# Mutating a nanobody against a DUF6527 family protein

The target, a DUF6527 family protein from Flavobacteriaceae (possibly a single domain of it): MRALRNIIQNISTHFPWNRYTFRYVEDIPEYPARRILYIVGSIKSSWLLFFKCPCGCDKVIHLNLMEDESPRWSYTMIRNRVNIAPSIHRLKGCKSHFWIKKGRIIWCFH

The starting binder, a 113-residue nanobody: EVQLVESGGGVVQPGGSLRLSCVASRIISRFRAMAWYRQTPGNQRDWLATIYVYGETYYADSVKGRFTVSRDNAKNTVYLQMNSLRPEDTALYYCRDGGSDYWGQGTLVTVSS

Computed backbone of the complex, before any changes:
């Protein structure tokens, strides 16, 4: 199932309307929507990136932005499109591995 | 207002175990990340472990394999199981509600022979 989902997700990420949108929120949403990247905190003091896994497994991903905790990610906004570094590699569950560049999912196949 | 209360600290011999608890005073933020830190006098707080709302966990290298963080969302409680304790683990242990400046008052752990 994971391989099929990865193929389907890879196809969908090549279309121009399949980007992740983003939303600034104060708290982790109780009912997160698919394909929305939540930037949790304030614009100057964001501490977490939170979103549903792009593979379709309905699991959520937490990316720590705080410097005093590990691992740590960062994001940039260029032309209202989010870029996240480094890549996201889930070590459990679906084990998805991808980048987010210009709001699009770029899969890393193994 | 959220209050965090740590408990379970005490005196233990090297190689021993302790289980710390962190209880939030109300159930409005079961969905936040919860973290454990520790502090010795004159030093900054050191991050130890984080558990996210759906159970993902991360550990500092200094405690990986010896400490386990877990949560019971029904009780609004986070635990830190500490095994194979060493004298350098002696510290005041704090829990933190992720991304906020809300901290508990701490619980003291002393590891000495």
């Amino acid at each position: 199932m994971r391989a099929l989902r990865n193929i389907i997700q890879n196809i969908s990420t090549h279309f121009p309307w399949n980007r992740y949108t983003f939303r600034y929120v104060e708290d982790i949403p109780e009912y997160p929507a698919r394909r929305i990247l939540y930037i949790v905190g304030s614009i100057k003091s964001s501490w977490l990136l939170f979103f549903k896994c792009p593979c379709g497994c309905d699991k959520v991903i937490h990316l720590n932005l705080m410097e005093d905790e590990s691992p740590r990610w960062s994001y940039t906004m260029i032309r209202n499109r989010v870029n996240i570094a480094p890549s996201i590699h889930r070590l459990k569950g679906c084990k998805s591995h991808f980048w987010i560049k210009k709001g699009r999912i770029i899969w890393c196949f193994h | 207002e959220v209050q965090l209360v740590e408990s379970g600290g005490g005196v233990v011999q090297p190689g021993g175990s302790l289980r710390l608890s962190c209880v939030a005073s109300r159930i409005i933020s079961r969905f936040r990340a919860m973290a454990w830190y520790r502090q010795t006098p004159g030093n900054q707080r050191d991050w130890l472990a984080t558990i996210y709302v759906y159970g993902e966990t991360y550990y500092a290298d200094s405690v990986k394999g010896r400490f386990t963080v877990s949560r019971d969302n029904a009780k609004n409680t986070v635990y830190l199981q500490m095994n194979s304790l060493r004298p350098e683990d002696t510290a005041l242990y704090y829990c933190r509600d992720g991304g906020s400046d809300y901290w508990g008052q701490g619980t003291l752990v002393t590891v000495s022979s």

Residues are numbered sequentially along each chain, without an antibody numbering scheme. All structures and outcomes here were computed, with the predicted interface as the basis for comparison, and none was measured.

The site combined strands and loops. On the target's strands, W47, L48, F50, V60 and H62 offered a largely nonpolar surface to the binder's A33, Y52 and Y54, and the binder's E56 hydrogen-bonded to H62. The loops were acidic. Target D27 paired with binder R32, while the target's D68 to P71 stretch met the binder's Y37, W47, T50, Y58 and R96.

Each trial was made on the template, the best design up to that point, and compared with it. Mutations always refer to the binder.

## Trial 1: R96A

R96, in CDR3, formed a salt bridge with target D68. With alanine there, predicted affinity was far lower, and no reliable pose emerged. A methyl group has neither the reach nor the charge to engage the aspartate, so the ion pair probably helped anchor the binder.

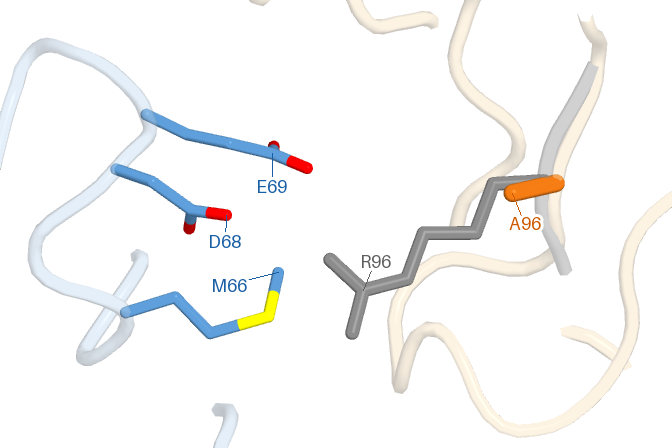
R96A placed on the template's pose near target M66, D68 and E69, with the old side chain gray, the new one orange and target residues blue. In every panel, a dashed line is a polar contact in that particular model; the description keeps to bonds found in a majority of the models.

## Trial 2: F31I and Y58N

F31, in CDR1, grazed target I28 and E30, and Y58, in CDR2, packed against target P71. The pair was favored by the calculation and became the template. I31 made no consistent contact, N58 still lay against P71, and binder R32 now packed on target D27. Neither aromatic ring seemed necessary, but the gain could not be assigned to either mutation.

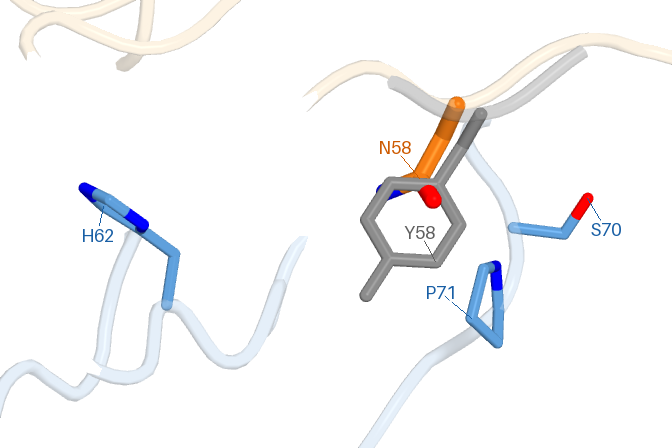
Y58N with target H62, S70 and P71.

## Trial 3: R32E and A35S

In CDR1, R32 packed against target D27 and formed a salt bridge with it, while A35 lightly touched target E69. These mutations were predicted to destabilize the complex severely, leaving its geometry uncertain. Repulsion between E32 and D27 is a plausible cause, although the serine may have contributed.

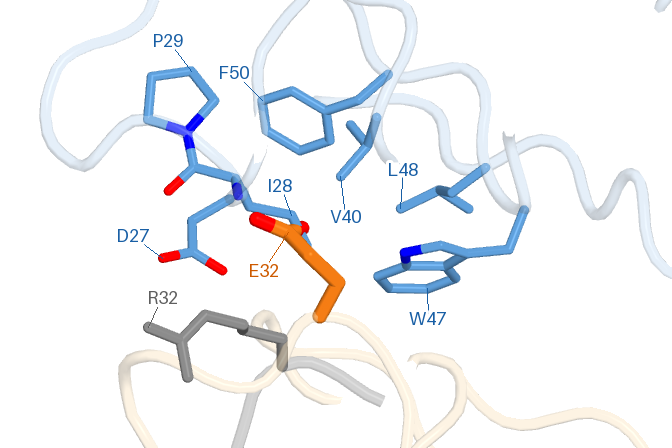
R32E placed on the template's pose near target D27, I28, W47 and F50.

## Trial 4: Y54K and G98L

Y54, in CDR2, rested on target F50, V60 and H62, and G98, in CDR3, brushed target W47. The variant was predicted to bind much worse and could not be placed with confidence. Lysine would bring a charge to a nonpolar patch, and leucine could crowd a spot that had held no side chain. Either might explain the loss.

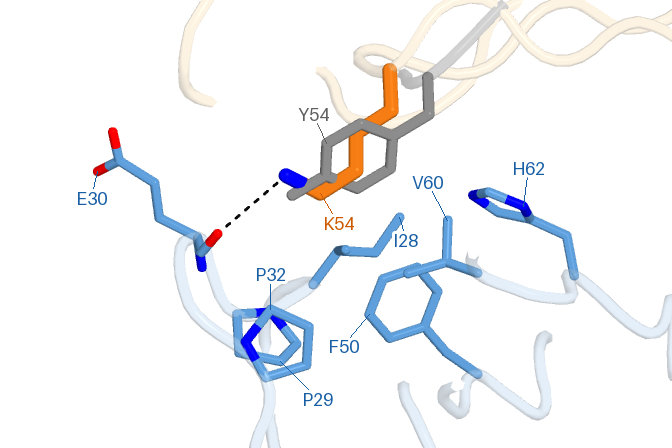
Y54K with target F50, V60 and H62.

## Trial 5: Y54F and E56A

This trial removed the hydroxyl from Y54, over target F50, V60 and H62, and the carboxylate from CDR2's E56, which hydrogen-bonded to H62. The calculation strongly disfavored the combination and gave no dependable pose. Since phenylalanine keeps the ring, the lost bond to the histidine was the likelier cause, though this trial alone could not show it.

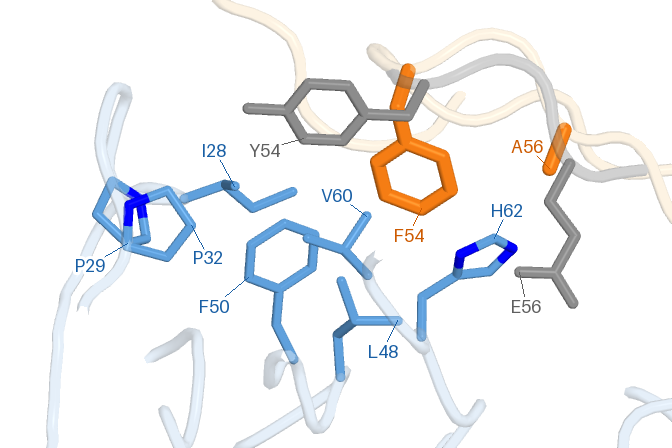
Y54F and E56A with target L48, F50, V60 and H62.

## Trial 6: Y52R and G99T

Y52, in CDR2, packed against target L48 and H62, while G99, in CDR3, sat at the fringe of target W47 and M66. Predicted affinity was much lower, with no well-defined binding mode. A flexible, charged arginine may be a poor substitute for a ring against leucine, but its effect could not be separated from the threonine's.

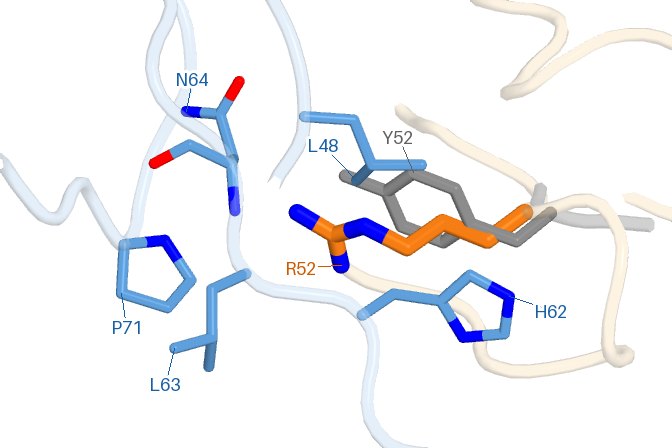
Y52R placed on the template's pose near target L48, H62 and N64.

## Trial 7: Y52D

Here the tyrosine lying against target L48 and H62 was changed on its own. Aspartate was predicted to destabilize the complex greatly, and the pose was unresolved. It is probably too short to cover the same surface, and its charge would be costly to bury.

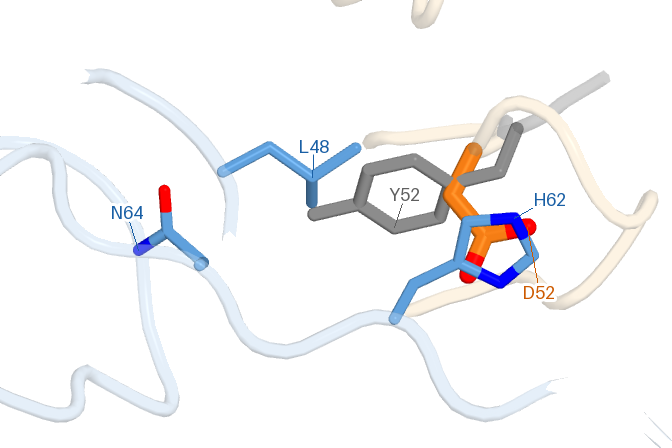
Y52D placed on the template's pose near target L48, H62 and N64.

## Trial 8: R30P

R30, in CDR1, made only glancing contact with target D27, I28 and E30. Proline left predicted affinity about the same, and the template was retained. P30 had no persistent target contact. Despite the acidic residues nearby, this arginine had apparently contributed little.

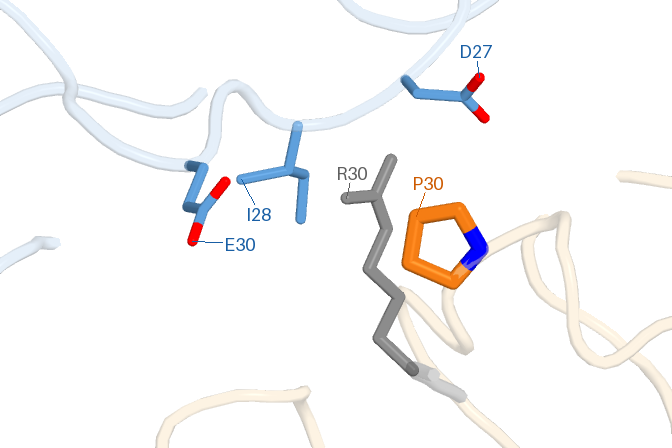
R30P with target D27, I28 and E30.

## Trial 9: Y54F

The hydroxyl alone was removed from Y54, whose ring lay on target F50, V60 and H62. The calculation was essentially indifferent, so tyrosine stayed. F54 kept those contacts and added target I28, while binder R32 lost its packing on target D27. The hydroxyl thus looked dispensable, which pointed to E56A as the damaging mutation in trial 5.

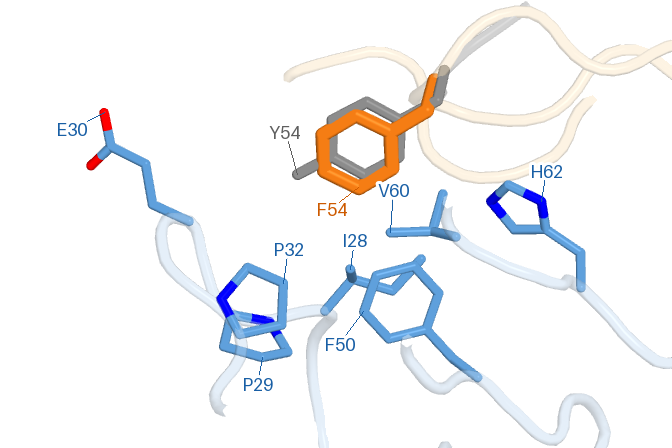
Y54F with target I28, F50, V60 and H62.

## Trial 10: Y52A

Alanine took away the ring that Y52 laid against target L48 and H62. The design was predicted to bind far worse and had no trustworthy pose. Because alanine adds no charge, lost packing seemed sufficient to explain the harm at this position.

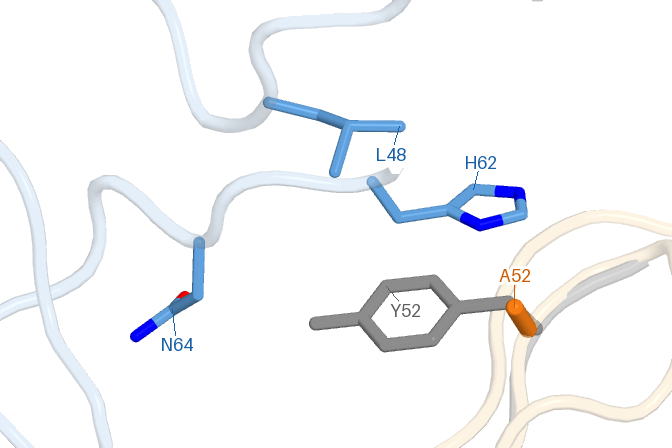
Y52A placed on the template's pose near target L48, H62 and N64.

## Trial 11: E56R and G99R

Arginines replaced E56, a hydrogen-bond partner of target H62, and G99, which skimmed target W47 and M66. The pair was heavily disfavored by the calculation, and its placement was uncertain. Arginine cannot accept a hydrogen bond as glutamate does, consistent with the suspected cost of E56A, but bulk or charge at 99 could also have hurt.

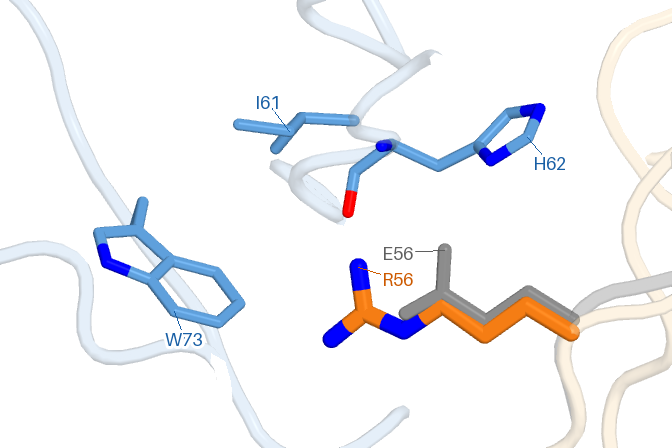
E56R placed on the template's pose near target I61, H62 and W73.

## Trial 12: R30K and Y52L

R30 was marginally in contact with target D27, I28 and E30, and Y52 packed on target L48 and H62. Predicted affinity fell steeply, and no convincing pose remained. As position 30 had tolerated proline, leucine was the stronger suspect. Though nonpolar, it lacks tyrosine's flat face and reach.

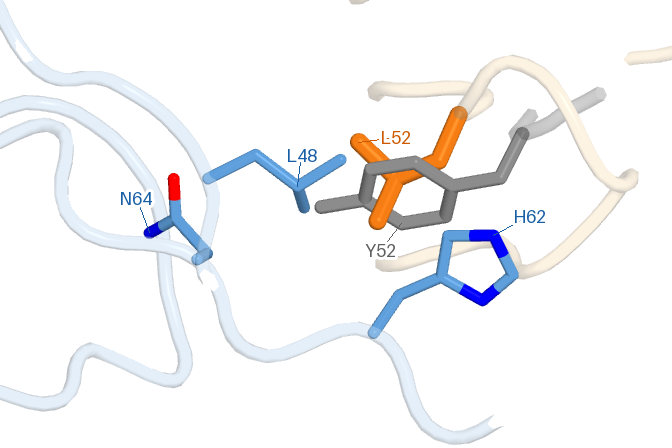
Y52L with target L48, H62 and N64.

## Trial 13: A35N and Y54F

A35 only just touched target E69, and Y54 covered target F50, V60 and H62. Together the mutations were predicted to destabilize the complex sharply, and the model did not settle on a pose. Y54F had been neutral alone, which implicated A35N. The alanine's slight contact did not explain this, though there may have been no room for a larger side chain.

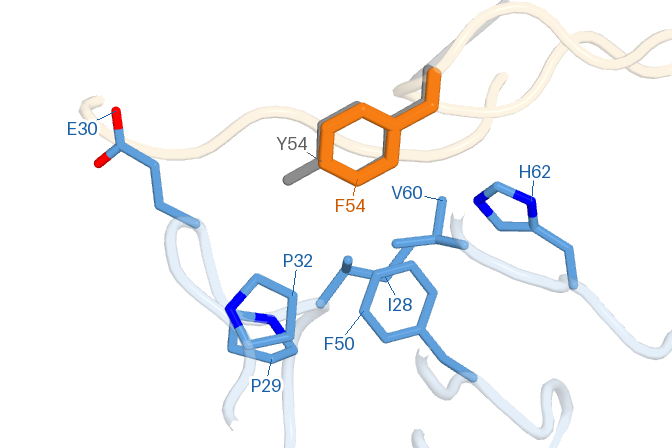
Y54F with target I28, F50, V60 and H62.

## Trial 14: R32F and Y52K

This pair replaced R32, the salt-bridge partner of target D27, and Y52, which lay on target L48 and H62. It was predicted to bind much worse, without a credible pose. Losing Y52 had been enough for that in other trials, so the result said little about phenylalanine at 32.

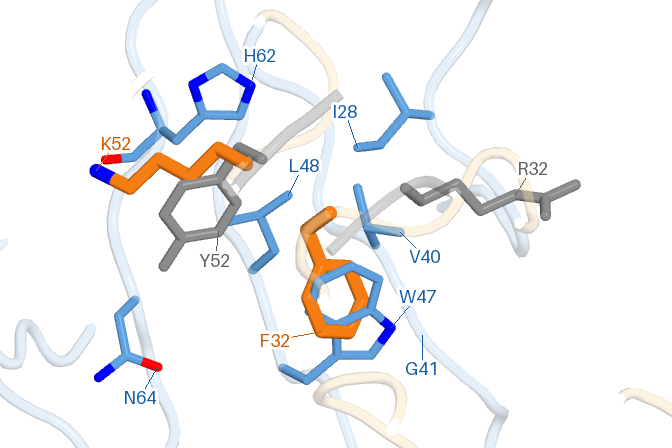
R32F and Y52K placed on the template's pose near target I28, W47, L48 and H62.

## Trial 15: Y54I

Isoleucine replaced the ring over target F50, V60 and H62. The calculation disfavored it by a wide margin and could not position the binder reliably. Since phenylalanine had been tolerated, this patch seemed to need a broad aromatic face that a short, branched side chain could not supply.

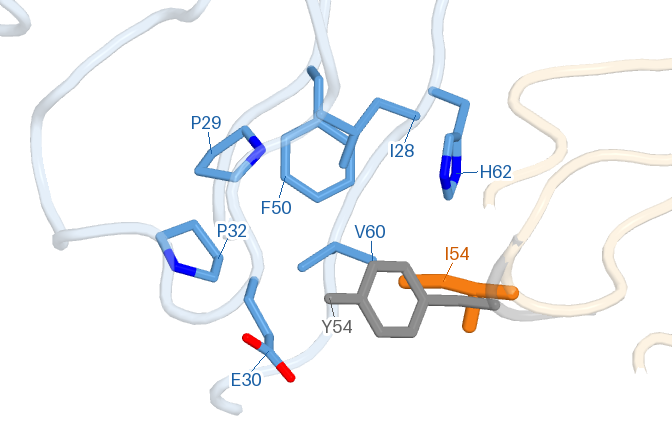
Y54I with target F50, V60 and H62.

## Trial 16: R96Y

Tyrosine replaced the arginine that paired with target D68. Predicted affinity was far lower, and the binding mode was undetermined. Neither a small nor a large neutral residue had served here, suggesting that the positive charge mattered.

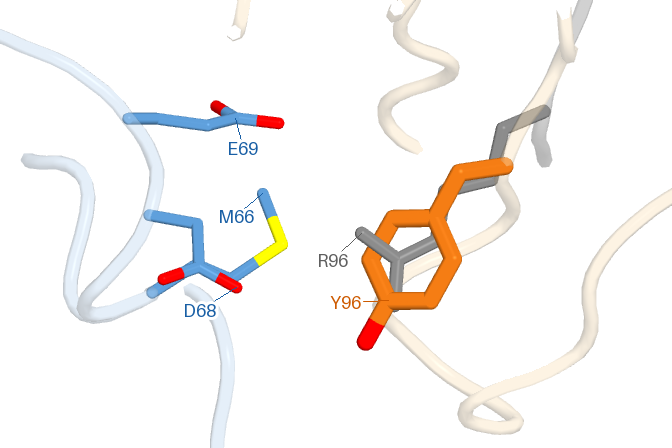
R96Y with target M66, D68 and E69.

## Trial 17: Y52Q and R96Y

These mutations removed both the ring against target L48 and H62 and the salt bridge to target D68. The variant was predicted to bind far worse and lacked a reliable pose. R96Y alone had done as much, so glutamine's own effect remained unknown.

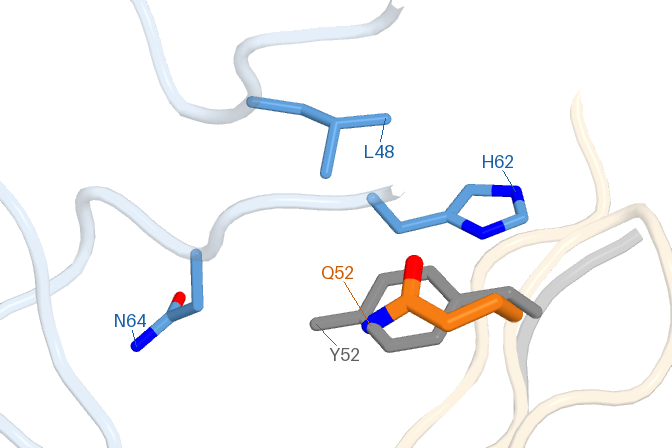
Y52Q placed on the template's pose near target L48, H62 and N64.

## Trial 18: R32N and G99P

R32 packed on and paired with target D27, while G99 made only faint contact with target W47 and M66. Predicted affinity was higher, and this design became the template.

N32 hydrogen-bonded to target D27 and the backbone of I28, and packed against D27, I28 and W47. P99 also packed on target W47, and binder Y54 gained contact with target I28. The salt bridge was evidently replaceable. Asparagine may have fitted more closely, and proline may have stiffened CDR3 while adding nonpolar surface, but neither was tried alone.

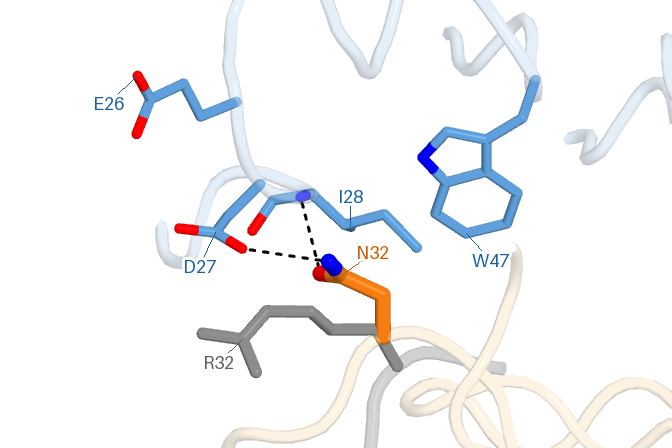
R32N with target E26, D27, I28 and W47.

## Trial 19: N32Y

N32 hydrogen-bonded to target D27 and the I28 backbone, and packed on those residues and target W47. Tyrosine was predicted to stabilize the complex further and was carried forward.

Y32 hydrogen-bonded to the backbone of target D27 and packed against target I28, V40, W47, L48 and F50. Elsewhere, binder Y37 packed on target E69, Y54 reached target P32, and E56 gained a hydrogen bond to the backbone of target H62. The ring probably filled a hydrophobic pocket that asparagine had only bordered, while keeping a polar anchor. This also supported Y52K as the main problem in trial 14.

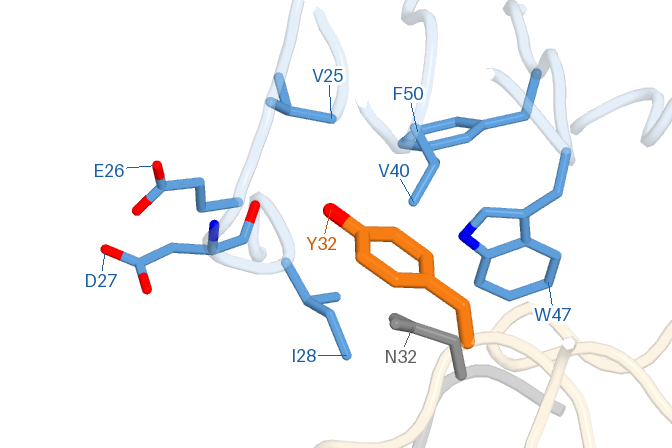
N32Y with target D27, I28, V40, W47 and F50.

## The final design

The best design came from trial 19 and carried F31I, R32Y, Y58N and G99P. Its predicted affinity was far higher than the starting nanobody's, and its interface was modelled with confidence.

Its sequence: EVQLVESGGGVVQPGGSLRLSCVASRIISRIYAMAWYRQTPGNQRDWLATIYVYGETNYADSVKGRFTVSRDNAKNTVYLQMNSLRPEDTALYYCRDGPSDYWGQGTLVTVSS

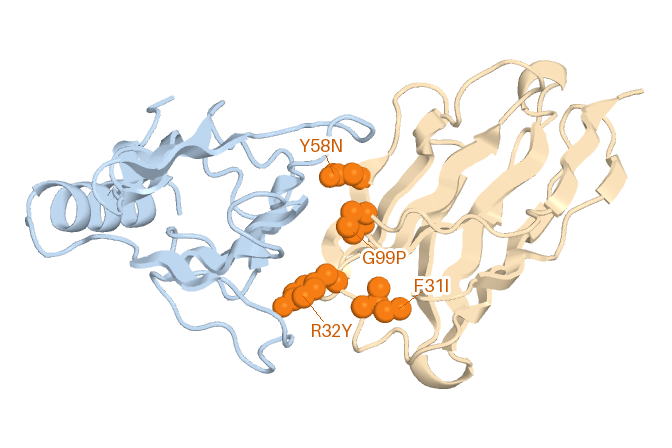
The whole final complex, with the target pale blue, the binder pale orange and the side chains that differ from the start as orange spheres.

## What this target wants from a binder

The predictions favored aromatic side chains across the target's nonpolar surface. Tyrosine did best at binder position 32, among target I28, V40, W47, L48 and F50. No replacement preserved what Y52 provided against target L48 and H62, although other aromatics were not tried. Position 54 took tyrosine or phenylalanine over target F50, V60 and H62.

Around these rings, the calculation favored keeping R96 for target D68 and, on less direct evidence, E56 for target H62. Binder Y37, W47 and T50 hydrogen-bonded to target E69 in the final model but were never varied. P99 suited target W47 and M66, though it was introduced only with another mutation. Positions 30, 31 and 58 appeared more forgiving.

The clearest things to avoid, by these predictions, were shrinking Y52, replacing the ring at 54 with an aliphatic side chain and removing the charge at 96. Paired mutations also cautioned against an acid at 32, the loss of E56 and a larger residue at 35.